Target, a DUF86 domain-containing protein from Gammaproteobacteria: MDYEARINTALGKILRYFNFLELNLGLSLRALANPKDVEASHSLLKRLSMPETIKRLRKLLIECEHIPDIDAFEKWAVQADEIRPLRNYYVHATWDYSPLRKDAPLEFRIPPWRTEMIKGKSQGAMRIEDLEADAERVKSVFEEFQSIRRLYGV

Starting binder, a 66-residue minibinder: SDLTEAESLQAESRKMLRVMDALMDGDREGARRAIEDLRDLVEANPEHLGPEGEEYVDAFEEMYNQ

In silico complex, binder last:
Amino acid sequence: MDYEARINTALGKILRYFNFLELNLGLSLRALANPKDVEASHSLLKRLSMPETIKRLRKLLIECEHIPDIDAFEKWAVQADEIRPLRNYYVHATWDYSPLRKDAPLEFRIPPWRTEMIKGKSQGAMRIEDLEADAERVKSVFEEFQSIRRLYGV
Amino acid sequence: SDLTEAESLQAESRKMLRVMDALMDGDREGARRAIEDLRDLVEANPEHLGPEGEEYVDAFEEMYNQ
Repeated sequence: MDYEARINTALGKILRYFNFLELNLGLSLRALANPKDVEASHSLLKRLSMPETIKRLRKLLIECEHIPDIDAFEKWAVQADEIRPLRNYYVHATWDYSPLRKDAPLEFRIPPWRTEMIKGKSQGAMRIEDLEADAERVKSVFEEFQSIRRLYGV
Repeated sequence: SDLTEAESLQAESRKMLRVMDALMDGDREGARRAIEDLRDLVEANPEHLGPEGEEYVDAFEEMYNQ
């Protein structure tokens, strides 16, 4: 009982904080690129992946010359790239709990028609605490971006 | 509450994506309905979704009114 709720809550948190991050990245890019032409901004954002959005945001922050700490943004961007697979890979996997496996009772399997990997594997095992830590990492990356946004005023 | 934390988080994510899709497509009526639907979910589940959920509904309404 508790295990299914914990697994589904962790996956839900990953989705939630990824959506929050993507929204706030888009809002920051819109504010810096073209705040007066909302339709053009939305058309651009619809076409961009998260890495492409981050790349464009970095360029605009440099061009604005009012960047108090580009190193903080660069360090954050590495973390954002590292969590990117969690959104799609984890939600496309099947997750099963096997209480007889004391060391790593949470099993995952990516469907055979997909090429995504979790920690380098198309199937494997982990602890529920590992999945929960992944969810907290996504939340932390989002929160760090929000702190960086306050430095840039966007 | 009627929804568990997991159910609330998953419903929130789906409804946020619907709002974004409607706004990006310029579908004003669809966006208005999607924002109302998201707000209803957030207000019904404050223990799981608040206050962050309410913050993002408000942000979507601001985007909609621009």

The site is a helical surface of the target. It runs from Asn8 and Thr9 past Arg16, Tyr17 and Asn19 to Phe20, Leu23, Asn24, Leu27 and Arg30, with His42, Leu45 and Lys46 alongside. The binder meets it mainly with its first and third helices. All structures and binding outcomes described here come from computation, and none from experiment.

The first variant has glutamine in place of Leu49, a binder loop residue whose backbone hydrogen-bonds to target Arg16. It comes out far behind the starting design in the prediction. The model finds no reliable bound arrangement, so there are no new contacts to read. Glutamine has the same backbone groups as leucine, which suggests that the nonpolar side chain helps hold the loop in position.

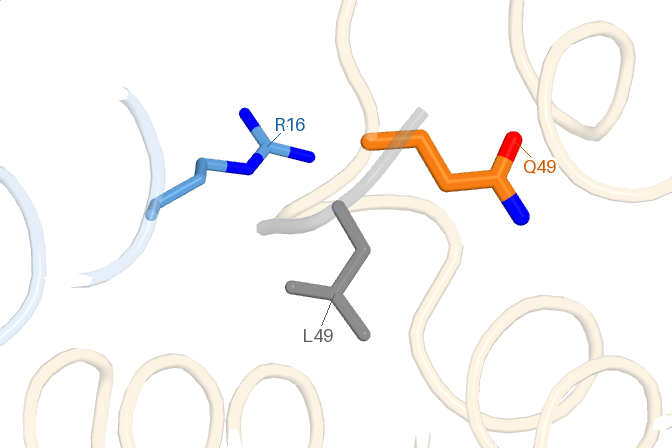
Glutamine in place of Leu49 near target Arg16, with the variant overlaid on the earlier pose, the old side chain gray, the new one orange and the target blue. Dashes in these pictures mark polar contacts in a single prediction; a bond that most other predictions lack is treated as absent in the text.

Next comes valine in place of Glu52, on the binder's third helix. The glutamate forms a salt bridge with target Arg16, hydrogen-bonds to Tyr17 and rests against Tyr17 and Phe20. Computed binding drops sharply. Valine keeps only the contact with Phe20, and having no polar group on its side chain, it probably leaves this polar patch without a partner.

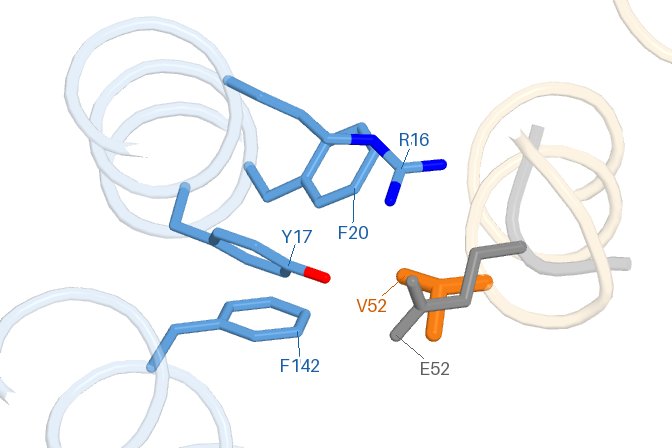
Valine in place of Glu52, with target Arg16, Tyr17, Phe20 and Phe142.

Another variant puts aspartate in place of His48, a binder loop residue with no consistent contact with the target. The change is predicted to destabilize the complex. Aspartate only grazes target Arg16, and the contacts do not account for the loss.

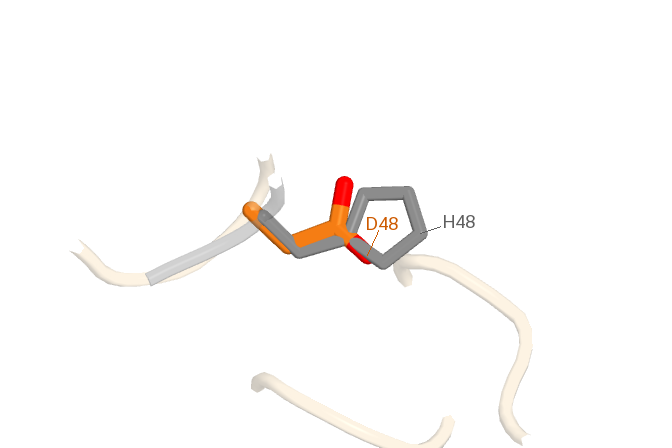
Aspartate in place of His48, with no target residue near enough to be shown.

On the binder's first helix, leucine is tried in place of Met20, which lies against target Leu23. This variant falls far behind in the prediction. The new leucine hardly reaches Leu23, although binder Ser13 picks up a contact with target Leu15. Both side chains are hydrophobic, so the likely difference is shape: the long, flexible methionine can extend to a surface that the shorter, branched leucine cannot cover.

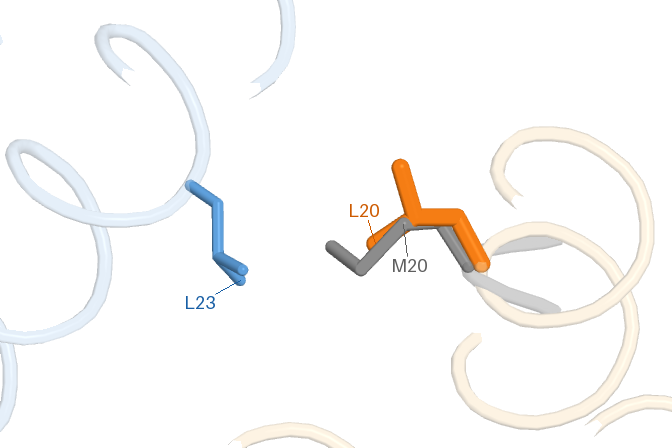
Leucine in place of Met20, beside target Leu23.

Glutamine in place of Tyr56 alters a third-helix residue that leans on target Phe20 and Leu23 and hydrogen-bonds to Asn24. Computed binding goes up, and this variant becomes the running best. Glutamine retains Phe20 and the bond to Asn24 but gives up Leu23. Around it, binder Ala59 reaches target Leu23, Glu12 reaches Phe20, and Met63 gains a backbone hydrogen bond with Arg30. Binder Met24, Asp25 and Glu52 lose their respective contacts with target His42, Lys46 and Phe20. The slimmer side chain may let the third helix settle more comfortably against the target.

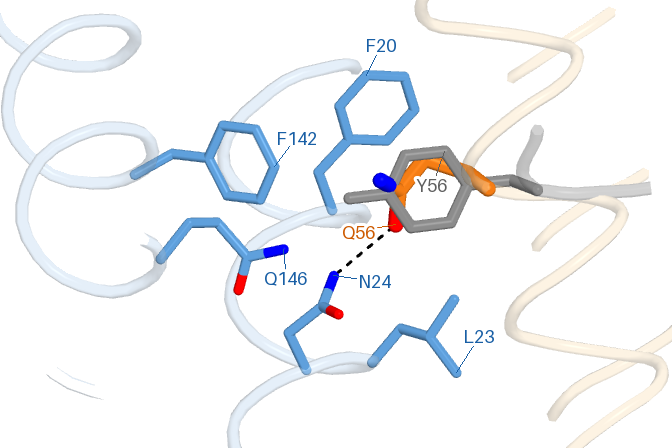
Glutamine in place of Tyr56, with target Phe20, Leu23, Asn24, Phe142 and Gln146.

With Gln56 carried forward, the next change is asparagine in place of Glu12. This first-helix glutamate lies against target Arg16 and Phe20 and makes a salt bridge with the arginine. The complex is predicted to be much less stable. Asparagine offers only a hydrogen bond to Arg16, and binder Gln66 also stops resting on target Arg30. Being both shorter and neutral, asparagine plausibly lacks the reach and the charge that suit the arginine.

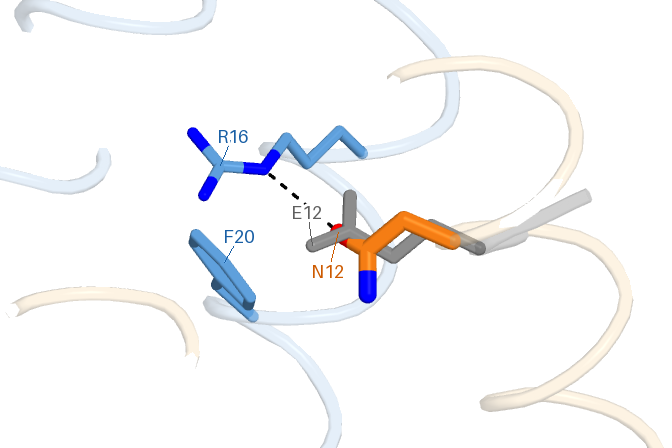
Asparagine in place of Glu12, with target Arg16 and Phe20.

At the binder's C-terminus, histidine goes in place of Gln66, which touches and hydrogen-bonds to target Arg30. Computed binding is essentially unchanged, and glutamine stays. Histidine lies against target Val38 instead, so the terminal bond to Arg30 appears to be dispensable or easily offset.

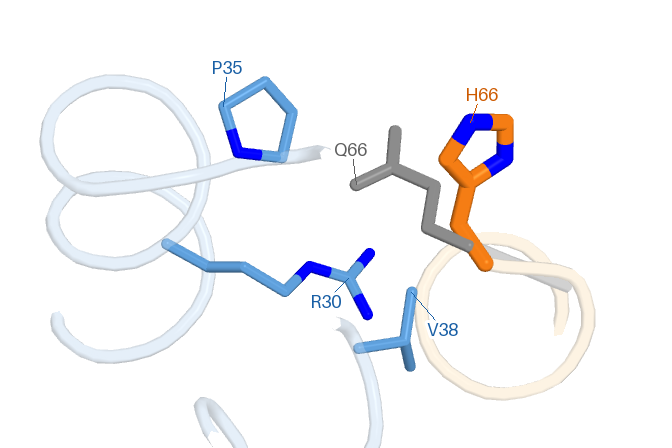
Histidine in place of Gln66, with target Arg30, Pro35 and Val38.

A nearby change is glutamine in place of Met63. This binder methionine covers target Leu23 and Leu27 and shares a backbone hydrogen bond with Arg30. The variant comes out behind the running best in the prediction. Glutamine contacts target Leu27, Arg30 and Leu44, but the backbone bond is gone, and neither it nor binder Ala59 touches Leu23. A polar amide is probably a poorer match than methionine for this leucine-rich surface.

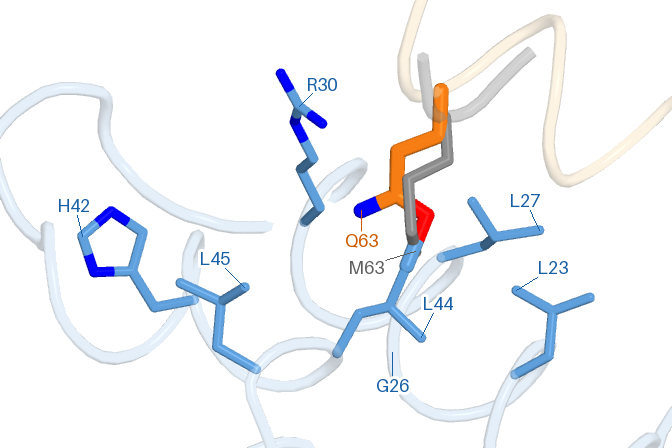
Glutamine in place of Met63, with target Leu23, Gly26, Leu27, Arg30, His42, Leu44 and Leu45.

Back on the first helix, asparagine is tried in place of Ser13, which only brushes target Gly12, Leu15, Arg16 and Asn19. The change is predicted to stabilize the complex, and it joins Gln56 in the running best. Asparagine hydrogen-bonds to the backbone of target Gly12 and Arg16, bonds to Asn19 as well, and fits against Leu15 and Arg16. Elsewhere, binder Glu5 gains a salt bridge with target Lys13, Met16 meets Arg16 and Met20 settles on Leu23, while Glu12 leaves Phe20 and Gln66 comes off Arg30. The amide can both donate and accept hydrogen bonds, and it seems long enough to use partners that serine scarcely reaches.

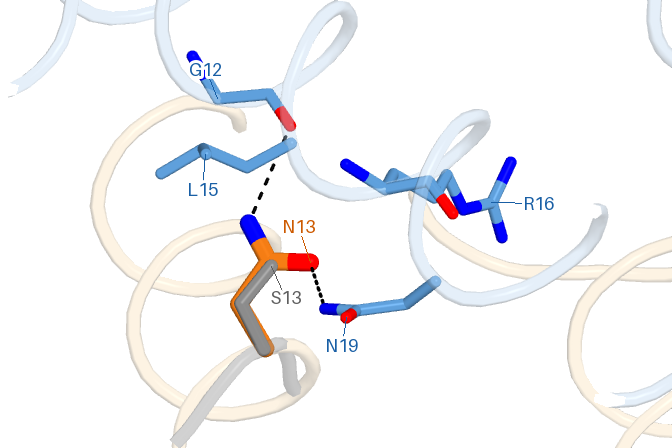
Asparagine in place of Ser13, with target Gly12, Leu15, Arg16 and Asn19.

The following variant has isoleucine in place of Leu49, the loop residue bonded through its backbone to target Arg16. It draws level with the running best in the prediction and is not kept. The backbone bond survives, though binder Glu5 loses its salt bridge with target Lys13. Set beside the glutamine result, this suggests that nonpolar character matters more here than the pattern of branching.

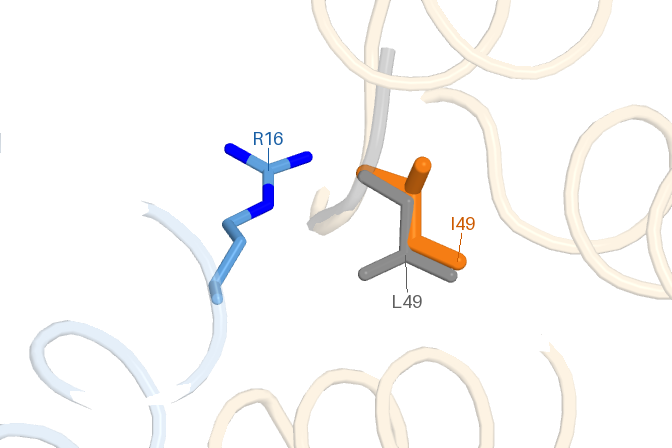
Isoleucine in place of Leu49, near target Arg16.

Tyrosine in place of Phe60 adds a hydroxyl to a binder ring that sits against target Leu23. Computed binding holds steady, so phenylalanine remains. Tyrosine makes the same contact, and its hydroxyl apparently neither finds a partner on the target nor gets in the way.

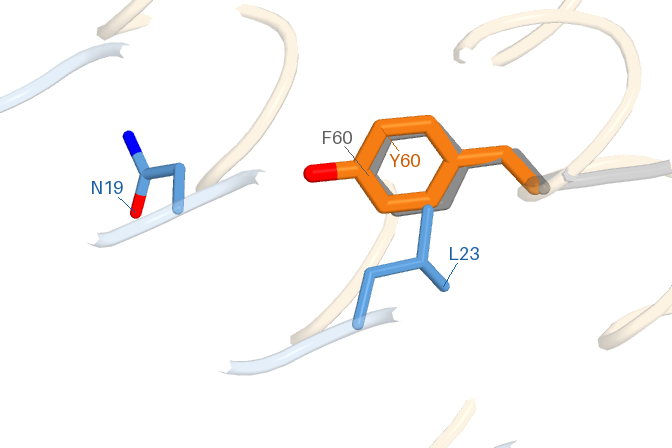
Tyrosine in place of Phe60, with target Asn19 and Leu23.

Then comes aspartate in place of Glu52. In the running best, this glutamate pairs with target Arg16, touches and hydrogen-bonds to Tyr17, and lies near the like-charged Glu143. The prediction barely moves, and glutamate is retained. Aspartate loses the salt bridge but keeps the hydrogen bond to Tyr17 and stays close to Glu143, while binder Gln56 gains a contact with target Phe142. Since valine loses both polar interactions and fares far worse, the bond to Tyr17, or simply an acidic group here, may matter more than the direct salt bridge.

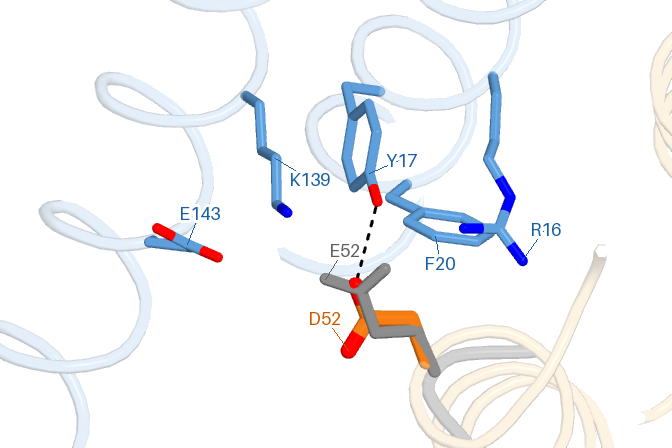
Aspartate in place of Glu52, with target Arg16, Tyr17, Phe20, Lys139 and Glu143.

Arginine in place of Asn13 exchanges the binder amide that bonds to target Gly12, Arg16 and Asn19 and rests on Leu15 and Arg16. Computed binding goes down steeply. Arginine keeps only Leu15 and brings its positive charge close to target Arg87. Binder Glu12 regains Phe20, but Met16, Met63 and Gln66 lose contact with target Arg16, Gly26 and Val38, respectively. The loss exceeds what missing hydrogen bonds alone would suggest, since serine also lacks them, so bulk and charge repulsion probably contribute.

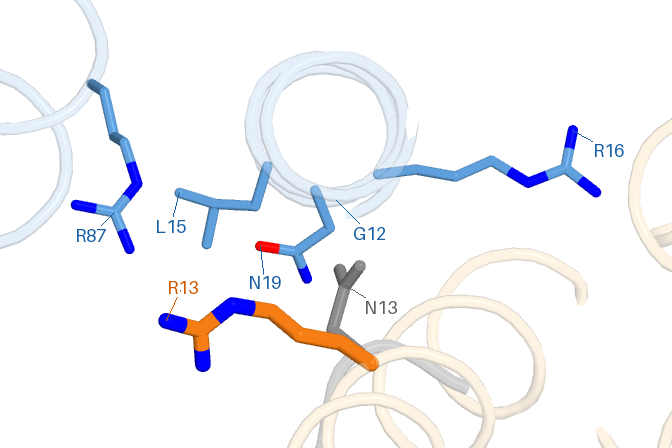
Arginine in place of Asn13, with target Gly12, Leu15, Arg16, Asn19 and Arg87.

Tyrosine in place of Gln56 restores the starting residue, now alongside Asn13. The glutamine it replaces touches target Phe20 and hydrogen-bonds to Asn24. This reversal is predicted to destabilize the complex. Tyrosine lies against Phe20 and Phe142 and makes no bond to Asn24. It does make that bond in the starting design and still trails glutamine there, so the bulk of the ring is the more consistent explanation.

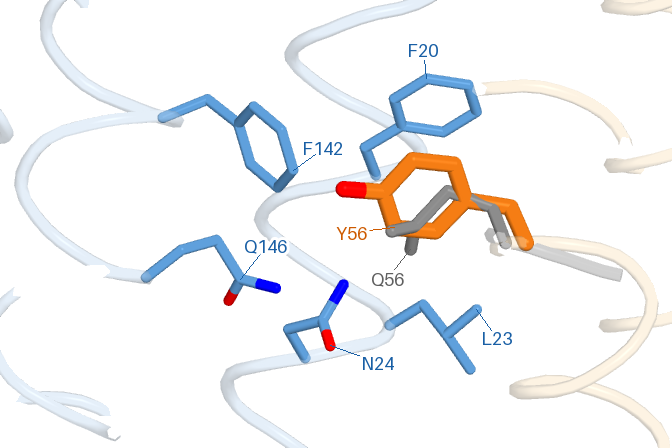
Tyrosine in place of Gln56, with target Phe20, Leu23, Asn24, Phe142 and Gln146.

A further variant places methionine in place of Leu49, again at the loop's backbone bond to target Arg16. Computed binding stays about the same, and leucine is kept. The bond persists. Methionine resembles glutamine in length but behaves like leucine and isoleucine here, which supports the inference that this position needs a hydrophobic side chain.

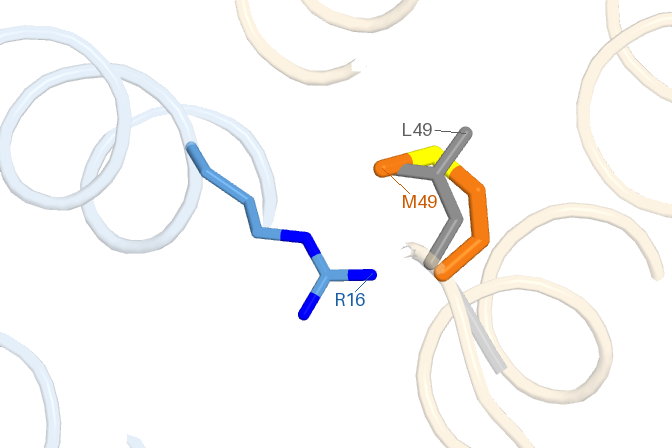
Methionine in place of Leu49, near target Arg16.

Isoleucine in place of Glu62 removes a charge from a third-helix residue that touches target Leu27 and has a backbone hydrogen bond with Arg30. The variant comes out neither ahead nor behind in the prediction and is not adopted. Isoleucine preserves both contacts, so neither seems to depend on the acidic group.

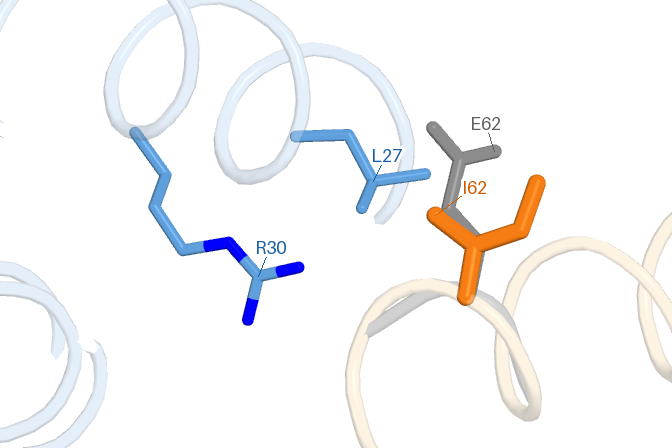
Isoleucine in place of Glu62, with target Leu27 and Arg30.

The best design overall carries asparagine in place of Ser13 and glutamine in place of Tyr56. It comes out far ahead of the starting design in the prediction, and its interface is modelled with confidence.

Final binder: SDLTEAESLQAENRKMLRVMDALMDGDREGARRAIEDLRDLVEANPEHLGPEGEEQVDAFEEMYNQ

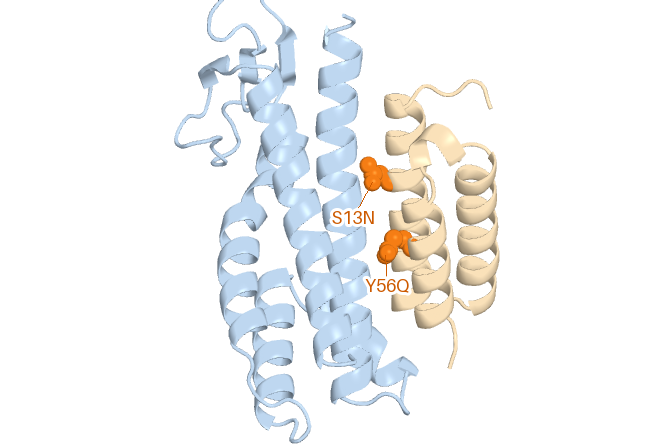
The final complex, with the target pale blue, the binder pale orange and the side chains that differ from the start as orange spheres.

Around target Arg16, the predictions favor closely fitted polar partners: glutamate at binder position 12 for a salt bridge, asparagine at 13 to bond with Asn19 and the target backbone, and an acidic residue of either length at 52 to bond with Tyr17. Position 49 contacts the arginine through its backbone, yet does best with a hydrophobic side chain, whether leucine, isoleucine or methionine.

Along target Phe20, Leu23 and Leu27, they favor methionine at binder positions 20 and 63, accept either phenylalanine or tyrosine at 60, and prefer glutamine to tyrosine at 56, beside Asn24. Positions 62 and 66, near target Arg30, tolerate the substitutions tried. The changes to avoid, on these predictions, are a shorter neutral residue at 12, a bulky positive one at 13, a branched leucine at 20, aspartate at 48, a polar amide at 49 or 63, and a nonpolar valine at 52.